Reshaping a nanobody against a Mor activator domain

The surface this nanobody covers has an acidic helix and neighbouring strands on one side, and on the other a helical face where small and hydrophobic side chains lie beside basic ones. It belongs to a Mor transcription activator domain-containing protein from Ruegeria sp. ANG-R. Every structure and change in binding described here is computed, not measured.

Target sequence: MVWKGDMADVADICGEDVALQLCERLPGIVVNVPKVVIETGYITKLDVDIAERLVAGFGGDRVYVPSQRPTFRETFAAIECLVDKGLTVPQIALRLGYTESWVRRCRKKAGAPQIPNKPDPRQLPLF

Starting nanobody: QVQLVESGGGLVQAGGSLRLSCAASGFLSDDITDHWYRQAPGKEREWVAAIRSGTGNTHYADSVKGRFTISRDNAKNTVYLQMNSLKPEDTAVYYCNVRDKLYYFISYDYWGQGTQVTVSS

Predicted complex (target, then binder):
């Protein structure tokens, strides 16, 4: 399983089965993890063992559980954040884990102007 | 782009201490998690410790809890791993990882080249 964002942290800290159950039962939810297991809130949607491990690893923290599929709005916002930072389409695609073609199609669908394939020479990465 | 430079590895006697550093350059968002991983010869890479940028909360693998401390200097964009009471079992290449969480559902991982830690008995 390739984990991203907060679920990658959860998988490393609490275990992959904790991350999996969060994604299965609480997709798209920001979970404020209580410091102790309680009988209220989102934590009650998890098996007791899973909840205990999440609390042990993340008590007093908060984690975002991704939806099964990000919305177009969420995807476009992420792309535009990187455009604002000066990244090229190839750099955006690599960084977000998309194809260049998909990034271009997403931006075209939103009416965004094209950006060049070649990065600004003064901003080129070392490799 | 982001570059991570690890330092502080070396040879140390059992019971000794080392402090690893990982300096980041380049663009990182405000929502990152710094990690340390390690890989002993012939074994899979294992997670060691993490520090989250938002809360500052720290997390440790059971094998190192109480002996290792992760910390971050935000002004220097540098993460540290203080390793105390080192054991021969801690011998590994230690890797710095920065997980940049640009949005809730999207992240990118940056990795350092690794630094060798060898603990002799």
């Amino acid at each position: 399983m390739v984990w991203k964002g907060d679920m990658a942290d959860v998988a490393d800290i609490c275990g992959e089965d904790v991350a999996l159950q969060l994604c299965e039962r609480l997709p798209g939810i920001v979970v404020n993890v209580p410091k102790v297991v309680i009988e209220t809130g989102y934590i009650t949607k998890l098996d007791v063992d899973i909840a205990e491990r999440l609390v042990a690893g993340f008590g007093g923290d908060r984690v975002y559980v991704p939806s099964q599929r990000p919305t177009f709005r969420e995807t476009f916002a992420a792309i535009e954040c990187l455009v604002d930072k000066g990244l090229t389409v190839p750099q955006i695609a690599l960084r977000l884990g998309y194809t260049e073609s998909w990034v271009r199609r997403c931006r075209k669908k939103a009416g965004a102007p094209q950006i060049p394939n070649k990065p600004d020479p003064r901003q080129l990465p070392l490799f | 782009q982001v570059q991570l430079v690890e330092s502080g590895g070396g040879l140390v006697q059992a019971g000794g201490s080392l402090r690893l550093s990982c300096a980041a350059s380049g663009f990182l968002s405000d929502d990152i998690t710094d990690h340390w991983y390690r890989q002993a010869p012939g074994k899979e890479r294992e997670w060691v410790a993490a520090i989250r940028s938002g809360t500052g909360n720290t997390h440790y693998a059971d094998s190192v809890k109480g002996r290792f401390t992760i910390s971050r200097d935000n002004a220097k964009n540098t993460v540290y791993l203080q390793m105390n009471s080192l054991k021969p079992e801690d011998t590994a290449v230690y890797y710095c990882n920065v997980r940049d969480k640009l949005y809730y559902f999207i992240s990118y991982d940056y990795w350092g080249q690794g630094t060798q830690v060898t603990v002799s008995s």

Numbering is sequential along each chain, with no antibody scheme. At the start, the nanobody's R52, R99 and K101 face an acidic patch formed by target D6, D9, D12 and D61, while CDR3 reaches across toward target A77, L82 and R95. Replacements are always in the nanobody, and the residues they touch are the target's. Each variant is built on the running best and compared with it.

The first variant is G54->R/L102->Y/F105->Y. G54 in CDR2 has no steady contact, while in CDR3, L102 rests on target L82 and F105 on P70, E74 and T75. The modelled interface improves, and this becomes the running best. R54 forms a salt bridge with D61, despite lying near the like-charged R62. Y102 hydrogen bonds to R95, and Y105 to the backbone of E74. Each adds a polar partner, so all may contribute.

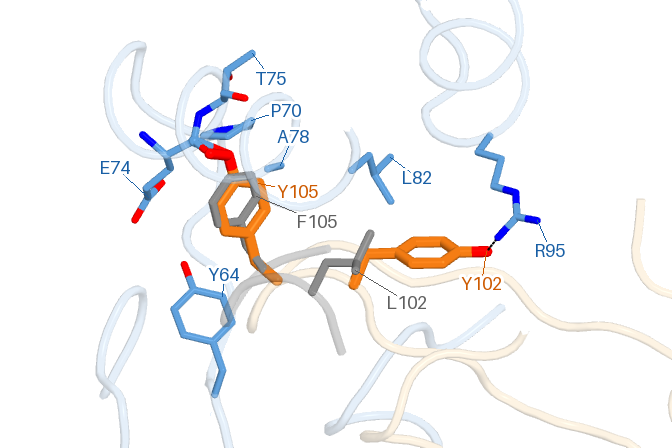
F105->Y and L102->Y near target Y64, E74, L82 and R95, with old side chains gray, new ones orange and target residues blue. Each close-up shows one of several predicted models, with close polar atoms joined by dashes; the text follows the consensus of the predictions, so the two can differ.

I32->N/K101->N changes a CDR1 residue with no steady contact and a CDR3 lysine that forms salt bridges with target D6 and D9. This variant is expected to be a weaker binder. N32 finds no partner and N101 only grazes G5 and D6, so in this setting the lost salt bridges may go uncompensated.

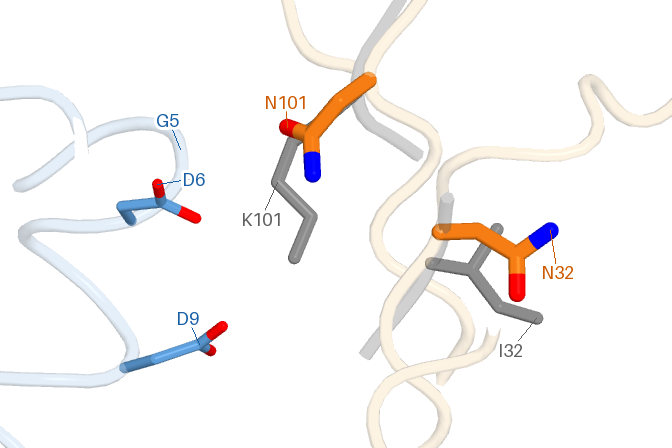
K101->N and I32->N, with target G5, D6 and D9.

D100->Y/Y102->K/I106->R lies wholly in CDR3. D100 now has no steady partner, Y102 touches target L82, K85 and R95, and I106 touches A78 and L96. The modelled interface deteriorates. The pose shifts and none of the new residues holds a contact, plausibly because positive charges suit neither the basic K85 and R95 nor the hydrophobic spot beside them.

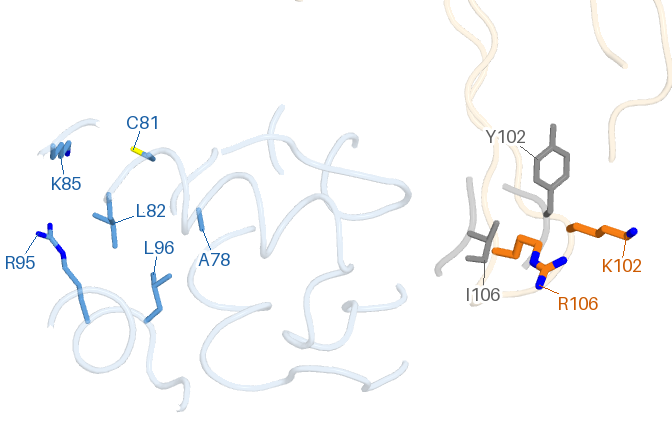
Y102->K and I106->R, with target A78, L82, K85, R95 and L96.

N57->D/Y102->E replaces a CDR2 residue that brushes target G59, along with the tyrosine facing K85 and R95. The prediction is a stronger binder, and both replacements carry forward. D57 makes no steady contact, but E102 lies against C81 and forms salt bridges with K85 and R95. Matching their charge is a likely source of the gain, although R99 loses its bridge to target D12.

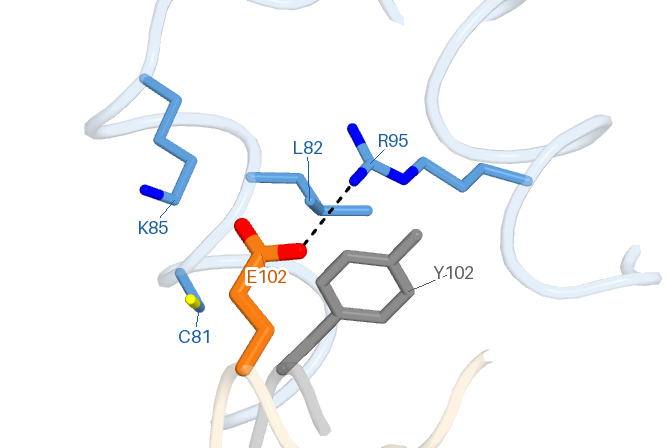
Y102->E, with target C81, L82, K85 and R95.

In H35->Y/T55->I/Y108->A, the outgoing H35 of CDR1 hydrogen bonds to target D9, T55 of CDR2 leans on D61, and Y108 of CDR3 covers R95 and L96. The modelled interface deteriorates sharply. No reliable pose emerges, so the causes are conjecture: tyrosine may crowd the acidic helix, and alanine cannot cover what a ring did.

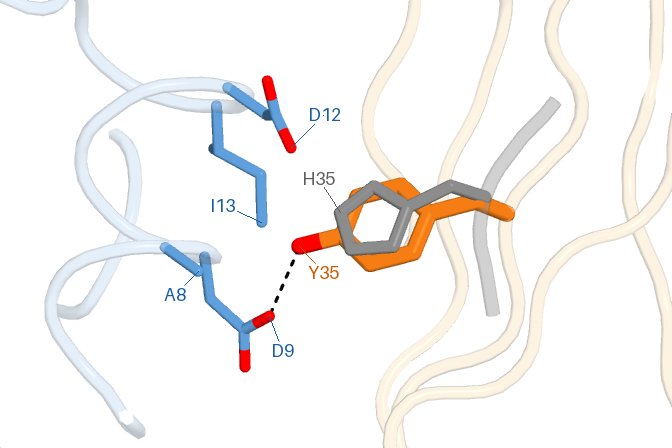
H35->Y, with target A8, D9, D12 and I13.

R52->N/Y104->E/Y108->R changes Y108 again, together with Y104, which sits on target V30 and Y64, and R52, which forms salt bridges with D6, D9 and D61. A much weaker binder is expected, and it cannot be placed with confidence. Asparagine lacks the reach and charge to join those aspartates, and swapping aromatic rings for charges may add to the damage.

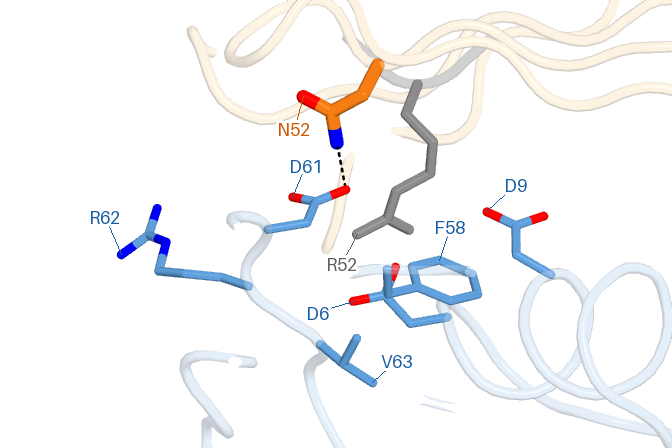
R52->N, with target D6, D9, F58, D61 and R62.

T55->H/H59->L alters CDR2, where T55 touches target D61 and H59 lies against I13 and G57. The modelled interface deteriorates badly, leaving no trustworthy pose. Leucine might seem a natural partner for I13, but it lacks histidine's flat, polar ring, and the bulkier residue at 55 may also interfere.

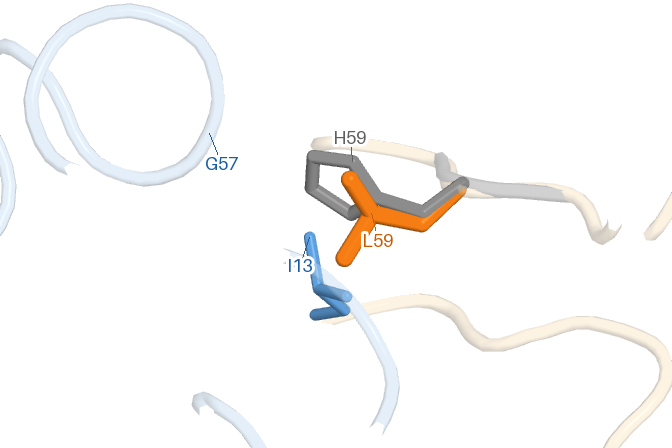
H59->L beside target I13 and G57, with the variant laid onto the earlier pose.

T55->S/E102->L/Y105->F trims the threonine on target D61 and restores two starting residues. E102 is paired with K85 and R95, and Y105 currently hydrogen bonds to R73. The result is expected to be a weaker binder. S55 hardly reaches D61, L102 rests on L82 and R95, and F105 keeps its packing without the hydrogen bond. These losses together probably outweigh a regained bridge from D100 to target R95.

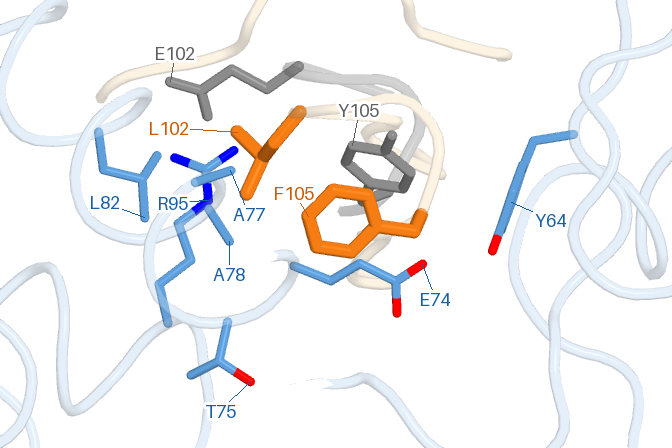
Y105->F and E102->L, with target Y64, E74, A77, L82 and R95.

E102->M/Y108->F removes the charge facing target K85 and R95 and the hydroxyl from the ring over R95 and L96. The modelled interface is essentially unchanged, so the running best stays. M102 still lies against C81 and K85, and F108 touches L82 and R95. Packing may substitute for the salt bridges at 102, or one replacement may offset the other.

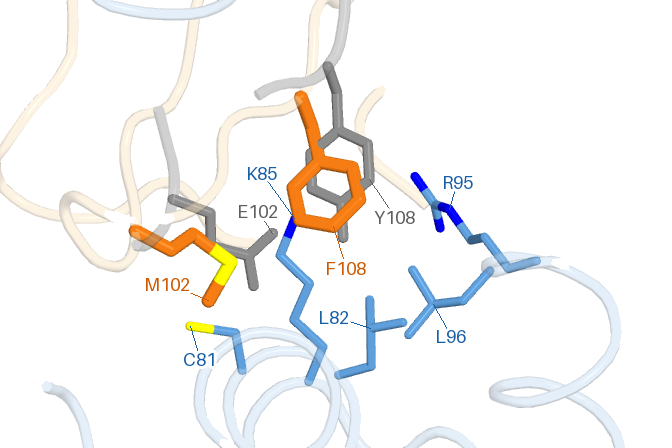
E102->M and Y108->F, with target C81, L82, K85, R95 and L96.

R52->V/S107->L replaces the arginine amid target D6, D9 and D61 and a CDR3 serine that hydrogen bonds to the backbone of G5. This is expected to be a far weaker binder, with no dependable pose. Neither new side chain can form a hydrogen bond, and valine would presumably leave the clustered aspartates short of a counter-charge.

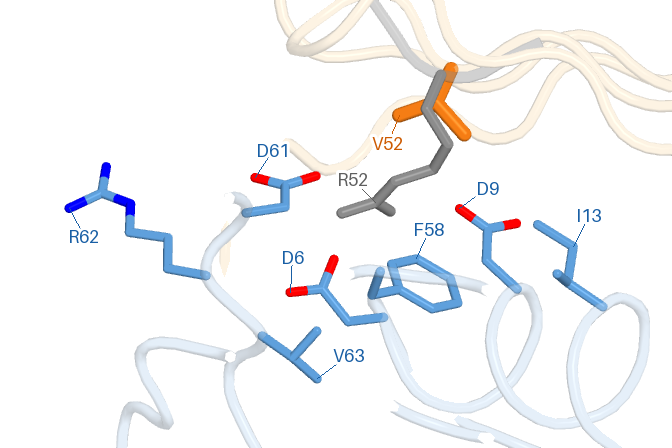
R52->V, with target D6, D9, I13, F58 and D61.

T33->N/K101->N changes T33 in CDR1, which hydrogen bonds to target D9, and again the lysine bridging D6 and D9. The modelled interface improves, giving a new running best. N101 hydrogen bonds to D6, N33 lightly touches D6 and D9, and the nanobody's H35 gains packing on D9. The contacts do not fully explain the gain. Since K101->N appeared earlier in a poorer variant, its effect may depend on the other replacements present.

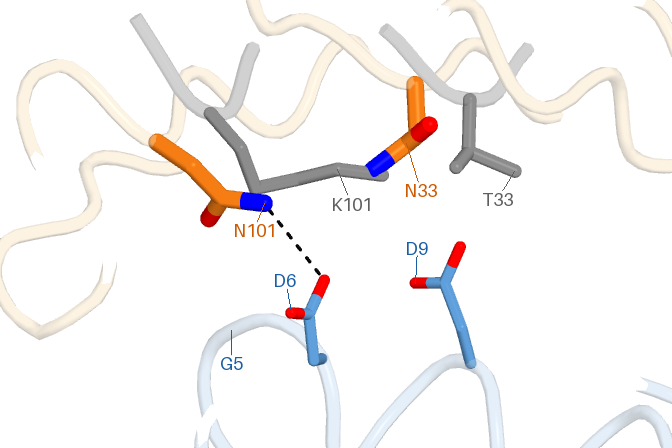
K101->N and T33->N, with target G5, D6 and D9.

F27->S/S53->I exchanges a CDR1 ring resting on target K85 and a CDR2 serine with no steady contact. Predicted binding stays about level, and neither replacement is kept. Neither new residue holds a contact, and Y104 slips off target V30, which suggests that these lost contacts matter little.

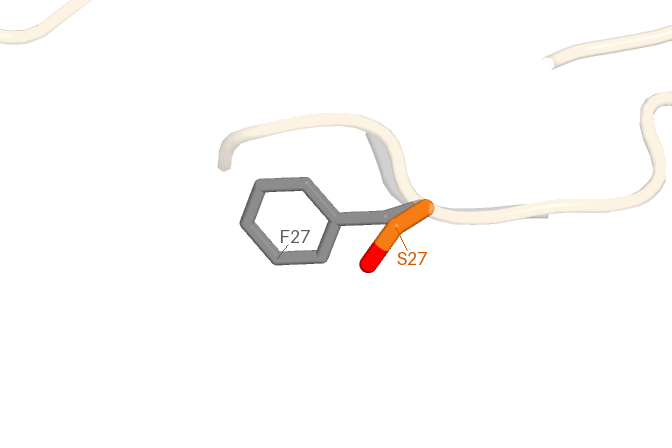
F27->S, with the old binder laid onto the new pose and no target residue near enough to draw.

F27->S/I32->N takes the same ring off target K85 and changes I32, which still has no partner. The modelled interface holds roughly steady, and the running best is retained. S27 just brushes K85 and N32 stays free, while target Y64 trades contact with Y105 for contacts with the nanobody's D31 and N101. Both replaced positions seem peripheral.

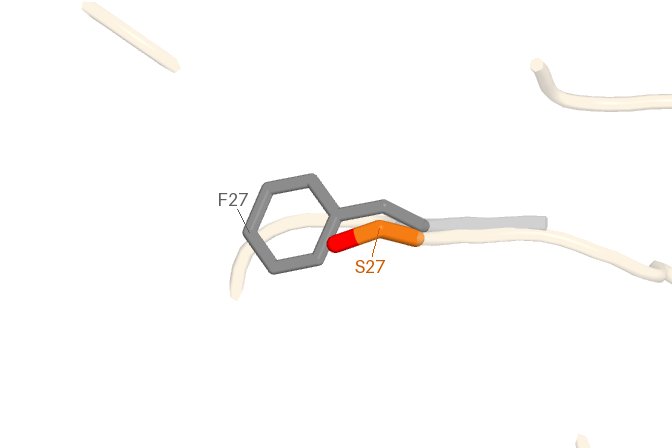
F27->S in this variant, with the old binder laid onto the new pose and no target residue close enough to show.

N33->E/R52->K/R99->D acts on the acidic patch. N33 skims target D6 and D9, R52 bridges D6, D9 and D61, and R99 bridges D9 while touching G5 and A8. The modelled interface deteriorates severely, and no convincing pose remains. The new carboxylates would probably repel the aspartates, so this variant cannot tell us whether lysine alone would serve at 52.

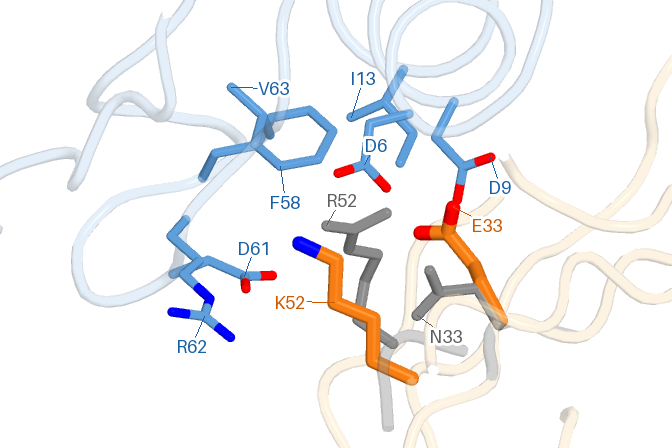
R52->K and N33->E near target D6, D9 and D61, with the variant laid onto the earlier pose.

R99->K/Y108->K puts lysine in place of both the arginine on target D9 and the ring on R95 and L96. A much weaker binder is expected. K99 touches A8 but loses the salt bridge, and K108 has no steady contact. Keeping the charge at 99 does not preserve the pairing, and R95 may repel a lysine at 108.

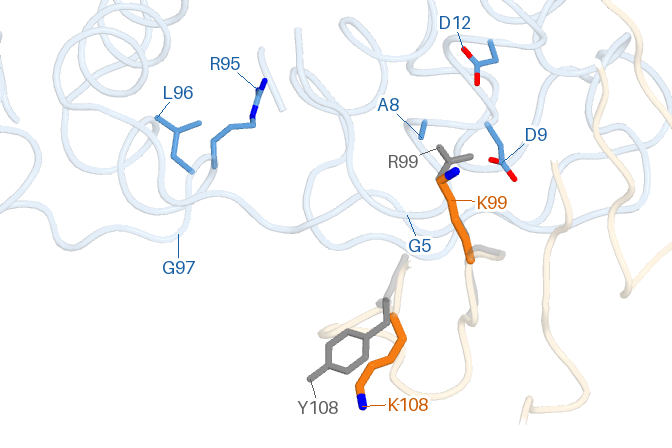
R99->K and Y108->K, with target A8, D9, D12, R95 and L96.

In A50->S/R54->N/Y105->N, the outgoing A50 of CDR2 grazes target I13, R54 bridges D61, and Y105 lies on Y64 and E74, hydrogen bonding to the backbone of R73 and E74. The modelled interface deteriorates greatly. S50 has no steady contact, N54 hydrogen bonds to D61 and R62, and N105 turns to the backbone of G28. Those bonds apparently cannot make up for a lost salt bridge and ring.

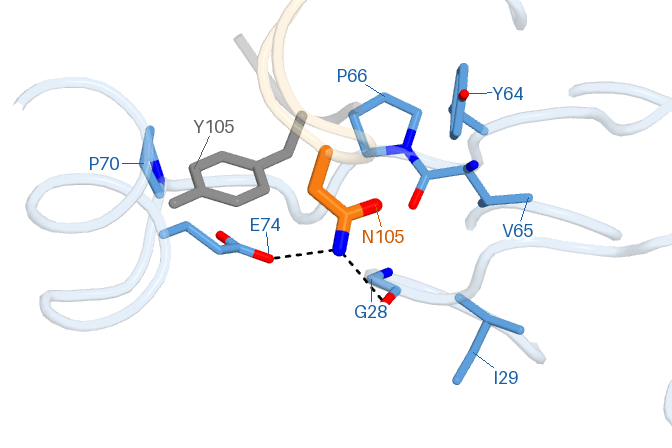
Y105->N, with target G28, Y64, P70 and E74.

D30->M/T55->H replaces a CDR1 residue with no steady contact and the threonine against target D61. The prediction is a weaker binder. M30 finds no partner, while H55 touches G60 and D61 and hydrogen bonds to the G60 backbone. However, the pose shifts, and Y103 and I106 leave target A77 and A78. A local gain in CDR2 may come at the expense of CDR3.

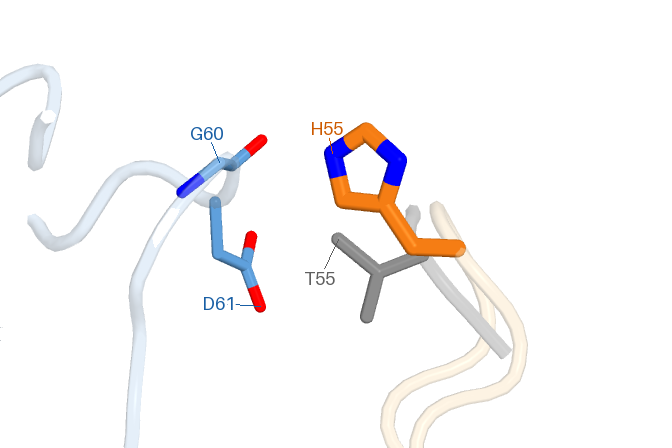
T55->H beside target G60 and D61, with the old binder laid onto the new pose.

H35->D/Y103->W changes the histidine bonded to target D9 and the CDR3 tyrosine on A77. The modelled interface deteriorates steeply, with no credible pose. Aspartate at 35 would face another negative charge, and tryptophan may be too large for its place against the helix.

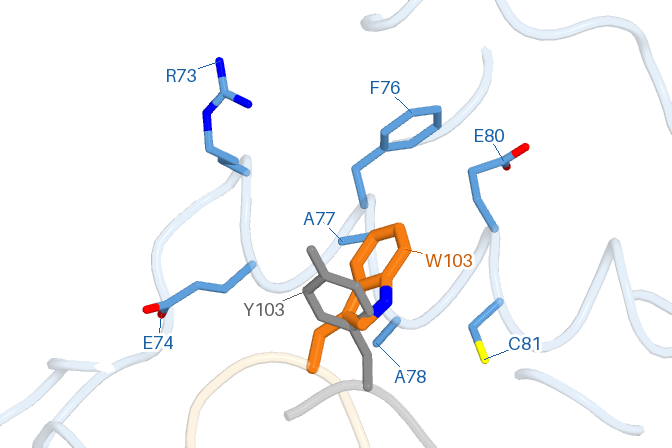
Y103->W near target R73, E74, A77 and C81, with the variant laid onto the earlier pose.

The best design overall carries T33->N/G54->R/N57->D/K101->N/L102->E/F105->Y. It is expected to be a much stronger binder than the starting nanobody, though its predicted interface is only moderately confident.

Final nanobody: QVQLVESGGGLVQAGGSLRLSCAASGFLSDDINDHWYRQAPGKEREWVAAIRSRTGDTHYADSVKGRFTISRDNAKNTVYLQMNSLKPEDTAVYYCNVRDNEYYYISYDYWGQGTQVTVSS

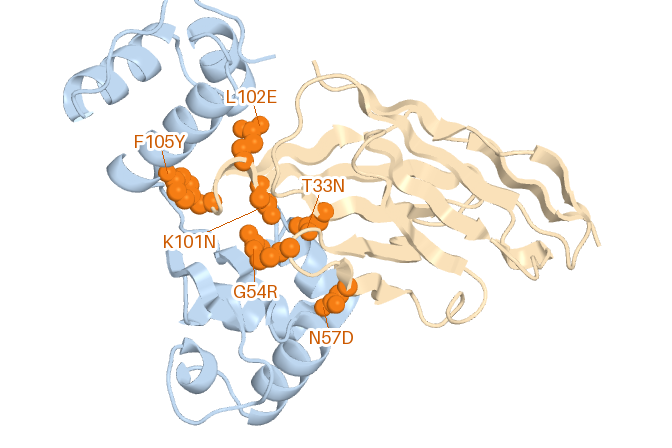
The whole final complex, with the target pale blue, the nanobody pale orange and side chains that differ from the start as orange spheres.

Because replacements came in groups, the preferences at single positions are inferences. On the target's acidic side, the predictions favor arginines at nanobody positions 52, 54 and 99, facing D6, D9 and D61. They also favor histidines at 35 and 59 and threonine at 55, while neutral asparagines at 33 and 101 work as a pair. Framework Y37 and W47 cover target D12 and I13 throughout and were never varied.

Across CDR3, the predictions favor tyrosines at 103 to 105 against target A77, Y64 and E74, isoleucine at 106 on A78, and an aromatic ring at 108 over R95. Position 102 suits glutamate, though methionine is tolerated alongside F108, and 27, 32 and 53 appear permissive. They disfavor acidic residues facing D9, positive ones facing K85 and R95, and shorter side chains in place of the arginines or the rings at 105 and 108.